Biochemist: The target is a bacterial WYL domain-containing protein, possibly just one domain of it, with this sequence: MVNTHDLIAQAIREKKQITAYYQDYFREMCPHALGTKKGKPQALFYQFGGESSKGQVFPGSDTNWRCIPIEGLVGVTIREGEWYTANNHSRAQTCIDYIEVEVSI

The starting binder is a nanobody: QVQLVESGGGLVQAGGSLRLSCAASGITFSSSDMAWYRQDPGKQRALVARILRSGYTIYDDSVKGRFTISRDNAKNTVHLQMNSLKPEDTAVYYCNAFDKSSKQEYWGQGTQVTVSS

Co-folded model of the target and the binder:
């Protein structure tokens, strides 16, 4: 059985999608970085599908980047699919203190 | 007590159709996301289709245009209409619910779908 940390790390290395529940919403996401924030495991995701508290999420909306403590993820699944990203990564700059793995380019 | 009871599986010829049903009890259906997953022997369960409490639908790429997920909040049921079936659609299909009010995920017992050539 592969834990959440290792699934996210795998998805980053292989440029695969992650699906999971976070804060009770189903999310379709591309993980971009995994590491620690204030000593706790945290990952940066680009959410391209599913929902958030503000409704349906689509690529290219105003609020696609998610900074998620990985202990809050439920039902994590890795899958093949299109890689989604964006140029604007201002939240990405503050999400993780110490990067363990991040997507190339 | 939560129960998700699947029905409508069976044996069908390639090109045919089936309609799976899942009757839910013991959950707050209107605040639940409902889904169908499939499982092949020796593999993880894989999402086939999900219908969120908002009505928004999500499909695996391999079933888009052939399968339709729907829900009936009055009857606490979710359905999967499976058209243009192929032998590779053969699997056990599981009903899944995520109930926002309890913050818990629930699974049915599964129903076998077998598509012969």
């Amino acid at each position: 059985m592969v834990n959440t940390h290792d699934l996210i790390a795998q998805a980053i290395r292989e440029k695969k999608q992650i699906t999971a529940y976070y804060q009770d919403y189903f999310r379709e996401m591309c993980p971009h970085a995994l590491g620690t924030k204030k000593g706790k495991p945290q990952a940066l995701f680009y959410q391209f599908g599913g929902e958030s508290s503000k409704g349906q999420v689509f690529p290219g909306s105003d609020t696609n980047w998610r900074c998620i403590p990985i202990e809050g993820l439920v039902g994590v699944t890795i899958r093949e699919g299109e890689w989604y990203t964006a140029n604007n990564h201002s939240r990405a700059q503050t999400c993780i203190d110490y990067i363990e793995v991040e997507v190339s380019i | 007590q939560v129960q998700l009871v699947e029905s409508g599986g069976g044996l069908v010829q390639a090109g045919g159709s089936l309609r799976l049903s899942c009757a839910a009890s013991g959950i707050t259906f209107s605040s639940s996301d409902m889904a169908w997953y499939r499982q092949d022997p020796g593999k993880q369960r894989a999402l086939v289709a999900r219908i969120l409490r908002s009505g928004y639908t999500i499909y695996d790429d391999s079933v888009k245009g052939r399968f339709t997920i729907s829900r009936d909040n009055a009857k606490n049921t979710v359905h999967l209409q499976m058209n243009s079936l192929k032998p590779e659609d053969t699997a056990v299909y599981y009903c899944n619910a995520f109930d926002k009010s309890s913050k818990q995920e629930y699974w049915g017992q599964g129903t076998q779908v077998t598509v012969s050539s």

How does it sit?

Structural biologist: The model cannot place it on the target with confidence. All structures and binding effects here are computed, and none has been tested experimentally. Residues are numbered sequentially along each chain, without an antibody scheme. Each step is compared with the baseline, the best design so far.

Biochemist: What happens with K100W, in the binder's CDR3?

Structural biologist: Lys100 has no assignable contacts, given the uncertain placement. The predicted effect is negative. The large aromatic replacement leaves the binder unplaced too, so contacts cannot explain the result.

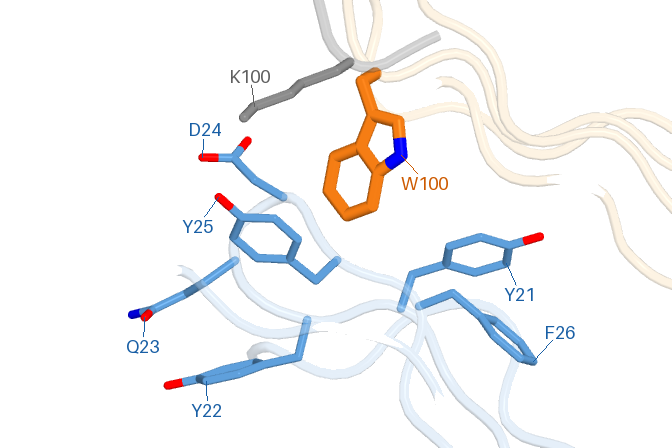
K100W beside target Tyr21, Asp24, Phe26 and their neighbors, with the old side chain gray, the new one orange and the target blue. Only one of the repeated predictions is pictured each time, with dashes for its possible hydrogen bonds; only those that persist from model to model count as bonds in the text.

Biochemist: And S54F, in CDR2?

Structural biologist: Ser54 likewise has no known partner. The variant ranks worse. Trading a small hydroxyl for a hydrophobic ring yields no reliable pose, and the starting design remains the baseline.

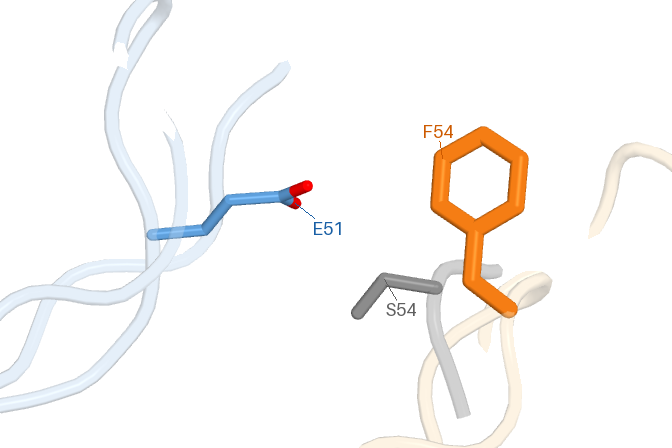
S54F with target Glu51.

Biochemist: What about R50K, also in CDR2?

Structural biologist: Arg50 has no dependable contacts either. This is a predicted gain, and R50K becomes the baseline. A pose now emerges, with Lys50 hydrogen-bonding to target Tyr21 and resting against target Phe26, both strand residues. The charge is unchanged, so lysine's slimmer tip may fit between these rings better than a broad guanidinium.

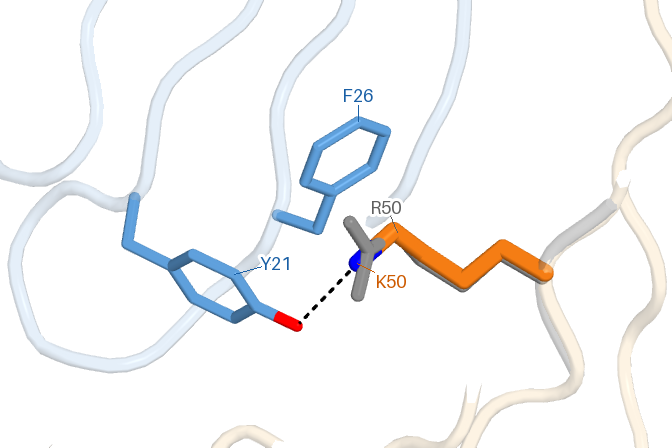
R50K with target Tyr21 and Phe26.

Biochemist: How does F98N fare, in CDR3?

Structural biologist: Phe98 lies against target Tyr21. The replacement is inferior by the score. Asn98 still touches that ring, but binder Lys100 loses its salt bridge to target Glu51, and binder Lys103 no longer nestles against target Asp24. A small amide probably covers the tyrosine less well than an aromatic ring.

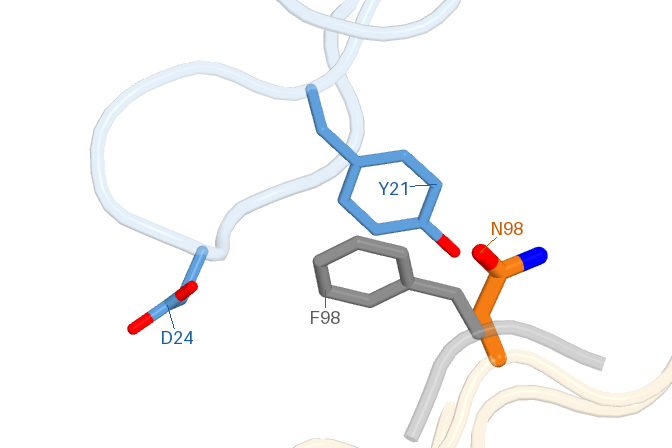
F98N with target Tyr21 and Asp24.

Biochemist: What does D33S do, in CDR1?

Structural biologist: Asp33 both touches target Tyr21 and hydrogen-bonds to it. The predicted loss is large. With serine, the binder has no reliable placement. A carboxylate is a good acceptor for a tyrosine hydroxyl, and the shorter, neutral serine may be unable to stand in.

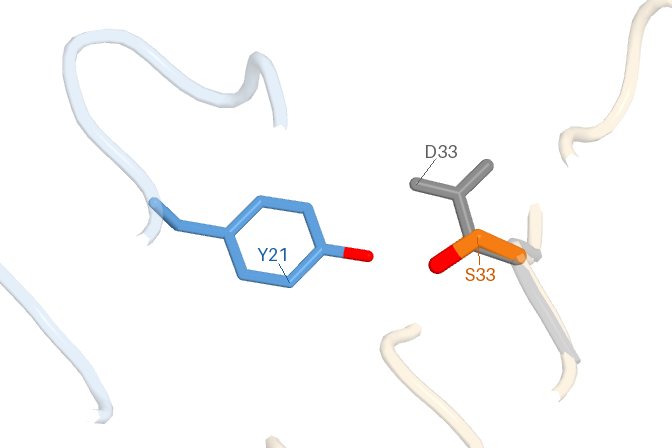
D33S overlaid on the earlier design's pose, with target Tyr21.

Biochemist: Back at position 98, what about F98I?

Structural biologist: This also removes the ring that meets target Tyr21. It ranks far worse, and the pose becomes uncertain. Isoleucine is hydrophobic, but its branched shape presumably cannot reproduce a flat aromatic face.

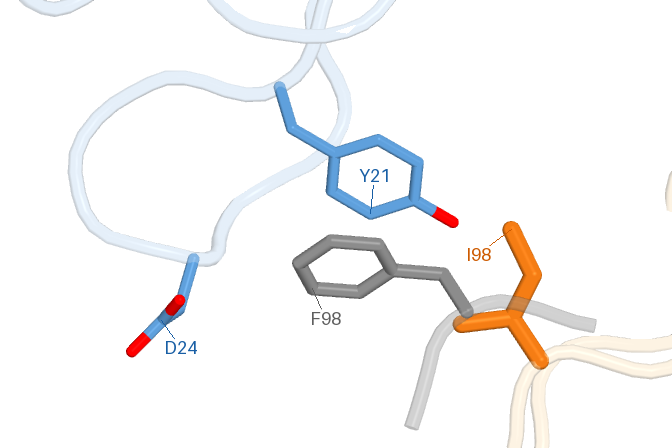
F98I with target Tyr21 and Asp24.

Biochemist: And I58G, in CDR2?

Structural biologist: Ile58 rests on the target's strand residues Phe26 and Glu28. The predicted effect is strongly negative, with no dependable pose left. Glycine removes the side chain, which likely uncovers that surface and may loosen the binder's backbone.

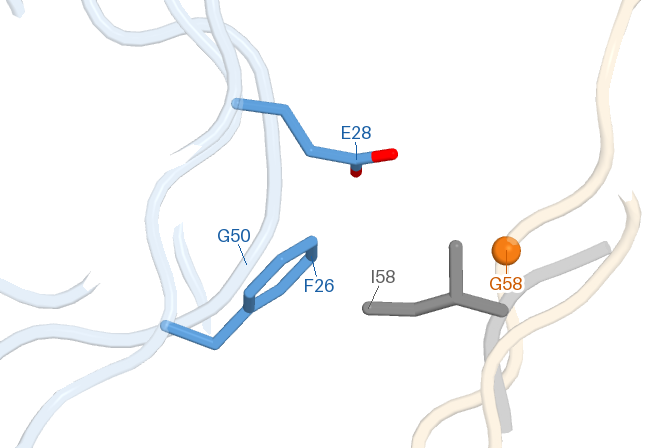
I58G with target Phe26, Glu28 and Gly50.

Biochemist: What about I58L at the same spot?

Structural biologist: Here the isoleucine against target Phe26 and Glu28 gives way to its isomer. The variant ranks about the same, so the baseline keeps Ile58. Leucine holds both contacts, suggesting that a similar aliphatic volume suffices. Binder Lys100 loses its bridge to target Glu51, and binder Lys103 its close fit against target Asp24. Those changes also accompanied F98N, so they alone probably don't explain that result.

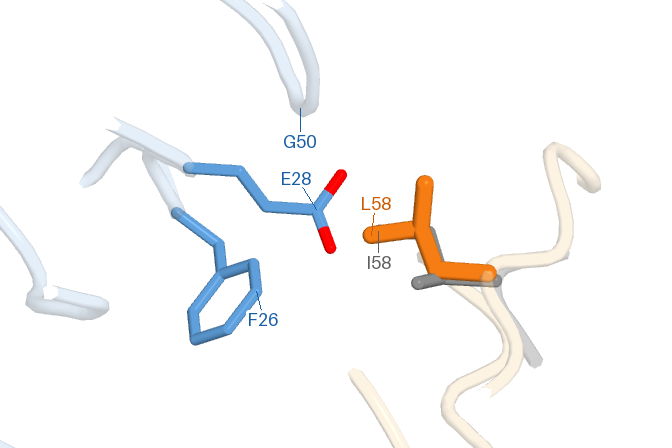
I58L with target Phe26, Glu28 and Gly50.

Biochemist: How does E105Y come out, in CDR3?

Structural biologist: Glu105 only grazes Gly75, in a target loop. Tyrosine is inferior by the score, and the model can no longer place the binder confidently. Such a marginal contact doesn't explain why.

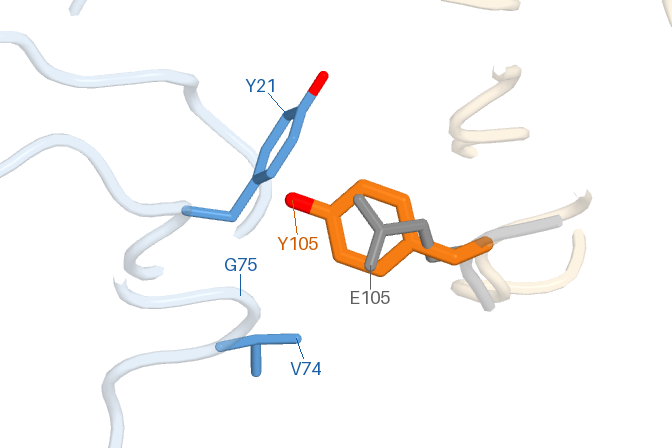
E105Y with target Tyr21, Val74 and Gly75.

Biochemist: What does F98L give?

Structural biologist: Leucine takes the place of the ring beside target Tyr21. The result is a large predicted loss, without a trustworthy pose. Together with isoleucine, it suggests that hydrophobicity alone is insufficient here.

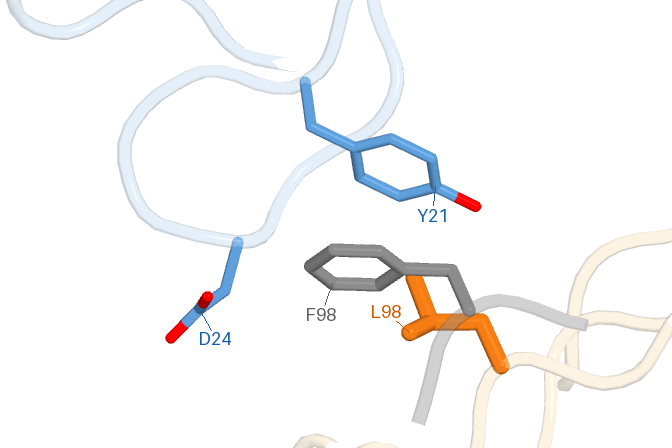
F98L with target Tyr21 and Asp24.

Biochemist: And F98K?

Structural biologist: That exchanges the same Tyr21 contact for a flexible, positively charged chain. It ranks far worse, and the placement is again unresolved. Target Asp24 is nearby, but its charge apparently offers no compensation. All the replacements here point to a preference for the ring, though the contacts don't say why asparagine costs least.

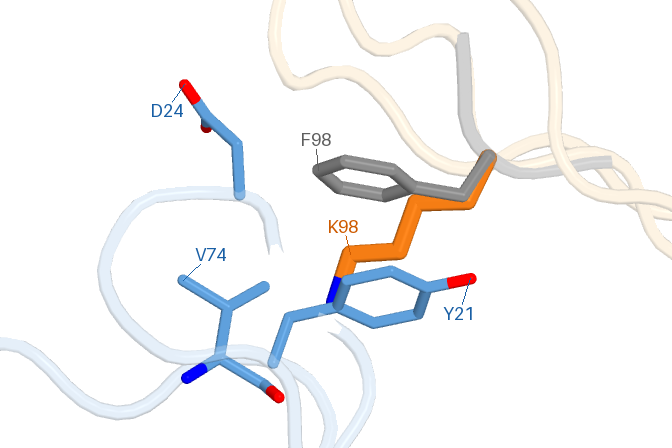
F98K overlaid on the earlier design's pose, with target Tyr21, Asp24 and Val74.

Biochemist: What happens with K100R?

Structural biologist: In the baseline, Lys100 forms a salt bridge with Glu51, in a target loop. The predicted effect is negative, and no clear pose remains. Arginine keeps the charge, so bulk may be the problem. That would fit the tryptophan result too, although it came from the starting design.

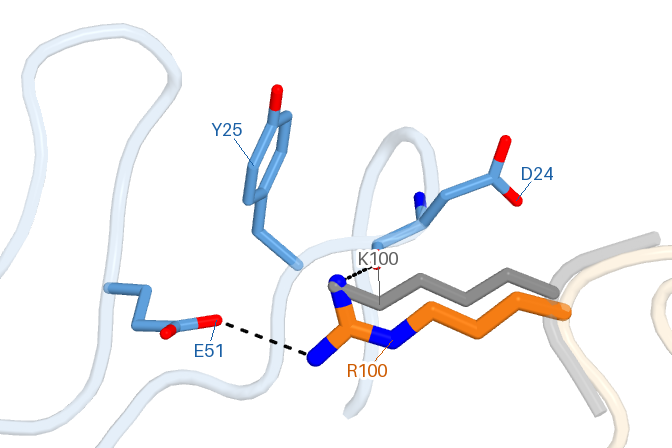
K100R with target Asp24, Tyr25 and Glu51.

Biochemist: What about I58Y?

Structural biologist: This puts a phenol where isoleucine meets target Phe26 and Glu28. It is far inferior by the score, with the binder's position left in doubt. The ring may be too large. Alongside glycine and leucine, it suggests a site suited to a medium aliphatic side chain.

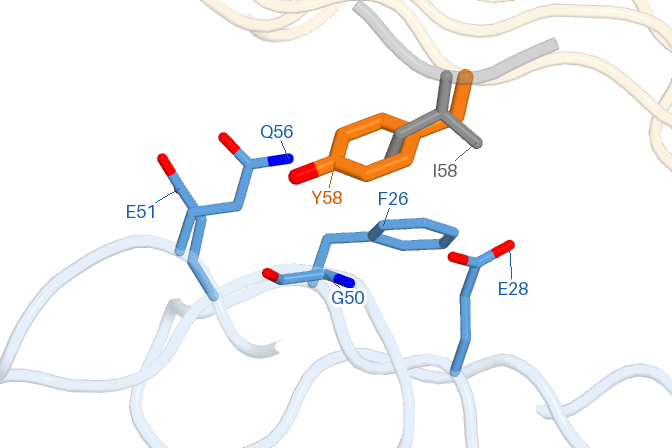
I58Y with target Phe26, Glu28, Gly50, Glu51 and Gln56.

Biochemist: How does K103N do, in CDR3?

Structural biologist: Lys103 lies along the target's loop residue Asp24 and forms a salt bridge with it. The step brings a predicted loss, and the pose is no longer secure. Asparagine may offer too little reach or surface to engage the aspartate.

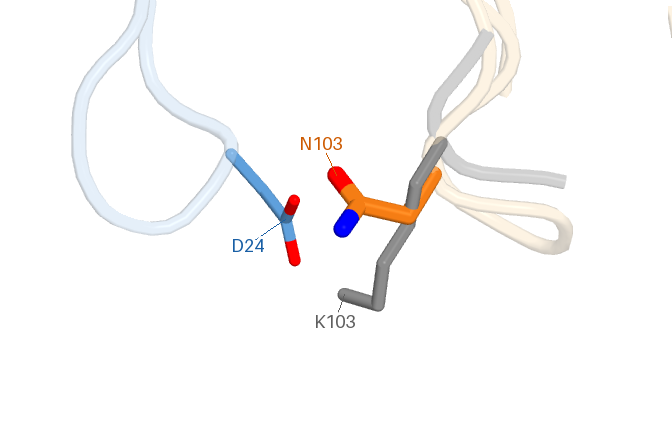
K103N with target Asp24.

Biochemist: And K103H?

Structural biologist: The same lysine, paired with target Asp24, is exchanged. This variant ranks better, making R50K+K103H the baseline. His103 hydrogen-bonds to Asp24 and sits against it, although binder Lys100 loses its bridge to target Glu51. A full positive charge thus seems unnecessary at 103. The imidazole may combine a well-aimed donor with more contact surface than asparagine has.

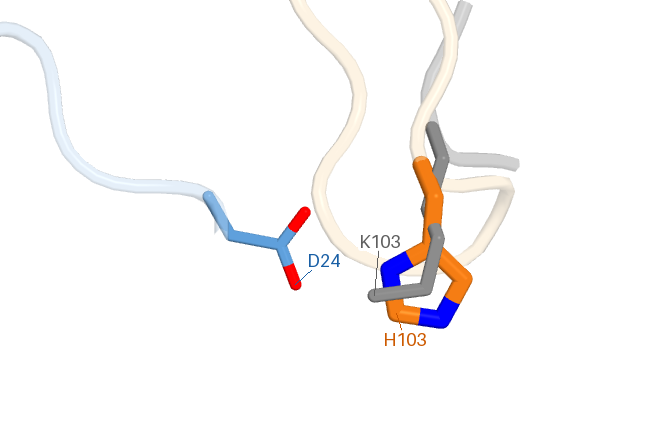
K103H with target Asp24.

Biochemist: What does Y56N do, in CDR2?

Structural biologist: The binder's Tyr56 leans on the target's Gln56, a loop residue. The predicted effect is positive, and the replacement is kept. Asn56 hydrogen-bonds to target Glu51 instead. A compact amide donor probably suits this acidic spot better than the bulky ring did.

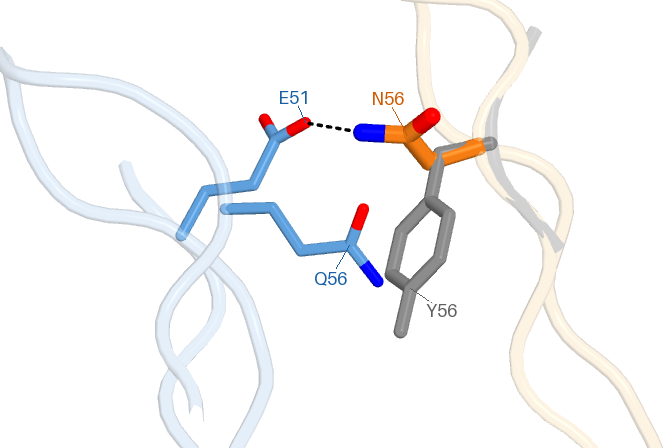
Y56N with target Glu51 and Gln56.

Biochemist: Where does that leave the design?

Structural biologist: The best overall is R50K+Y56N+K103H, which ranks far better than the start, though its predicted interface is only moderately confident. Its sequence is: QVQLVESGGGLVQAGGSLRLSCAASGITFSSSDMAWYRQDPGKQRALVAKILRSGNTIYDDSVKGRFTISRDNAKNTVHLQMNSLKPEDTAVYYCNAFDKSSHQEYWGQGTQVTVSS

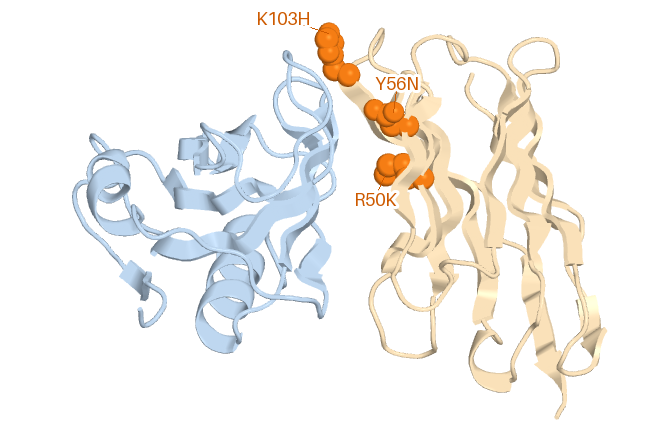
The whole final complex, with the target pale blue, the binder pale orange and the side chains that differ from the start as orange spheres.

Biochemist: What does this target want from a binder?

Structural biologist: The predictions favor covering an aromatic strand surface while donating hydrogen bonds to the acidic loops nearby. Target Tyr21 is served by the binder's Asp33 carboxylate, Lys50 amine and Phe98 ring. Target Phe26 is covered by binder Lys50, framework Leu47 and Ile58, which also reaches target Glu28 and can be leucine.

Target Asp24 takes a hydrogen bond from binder His103 and another, to its backbone, from Arg53, with Phe98 and Lys100 alongside. Target Glu51 accepts hydrogen bonds from binder Ser54 and Asn56 and touches Leu52. The roles of Leu47, Leu52 and Arg53 rest on modeled contacts alone, since no step changes them.

The predictions disfavor losing the ring at 98, serine at 33, glycine or tyrosine at 58, asparagine at 103 and tyrosine at 105. They also disfavor arginine at 50 or 100 and, at least in the starting design, phenylalanine at 54 or tryptophan at 100. Well-fitted side chains and hydrogen bonds appear to matter more here than added bulk or preserving every salt bridge.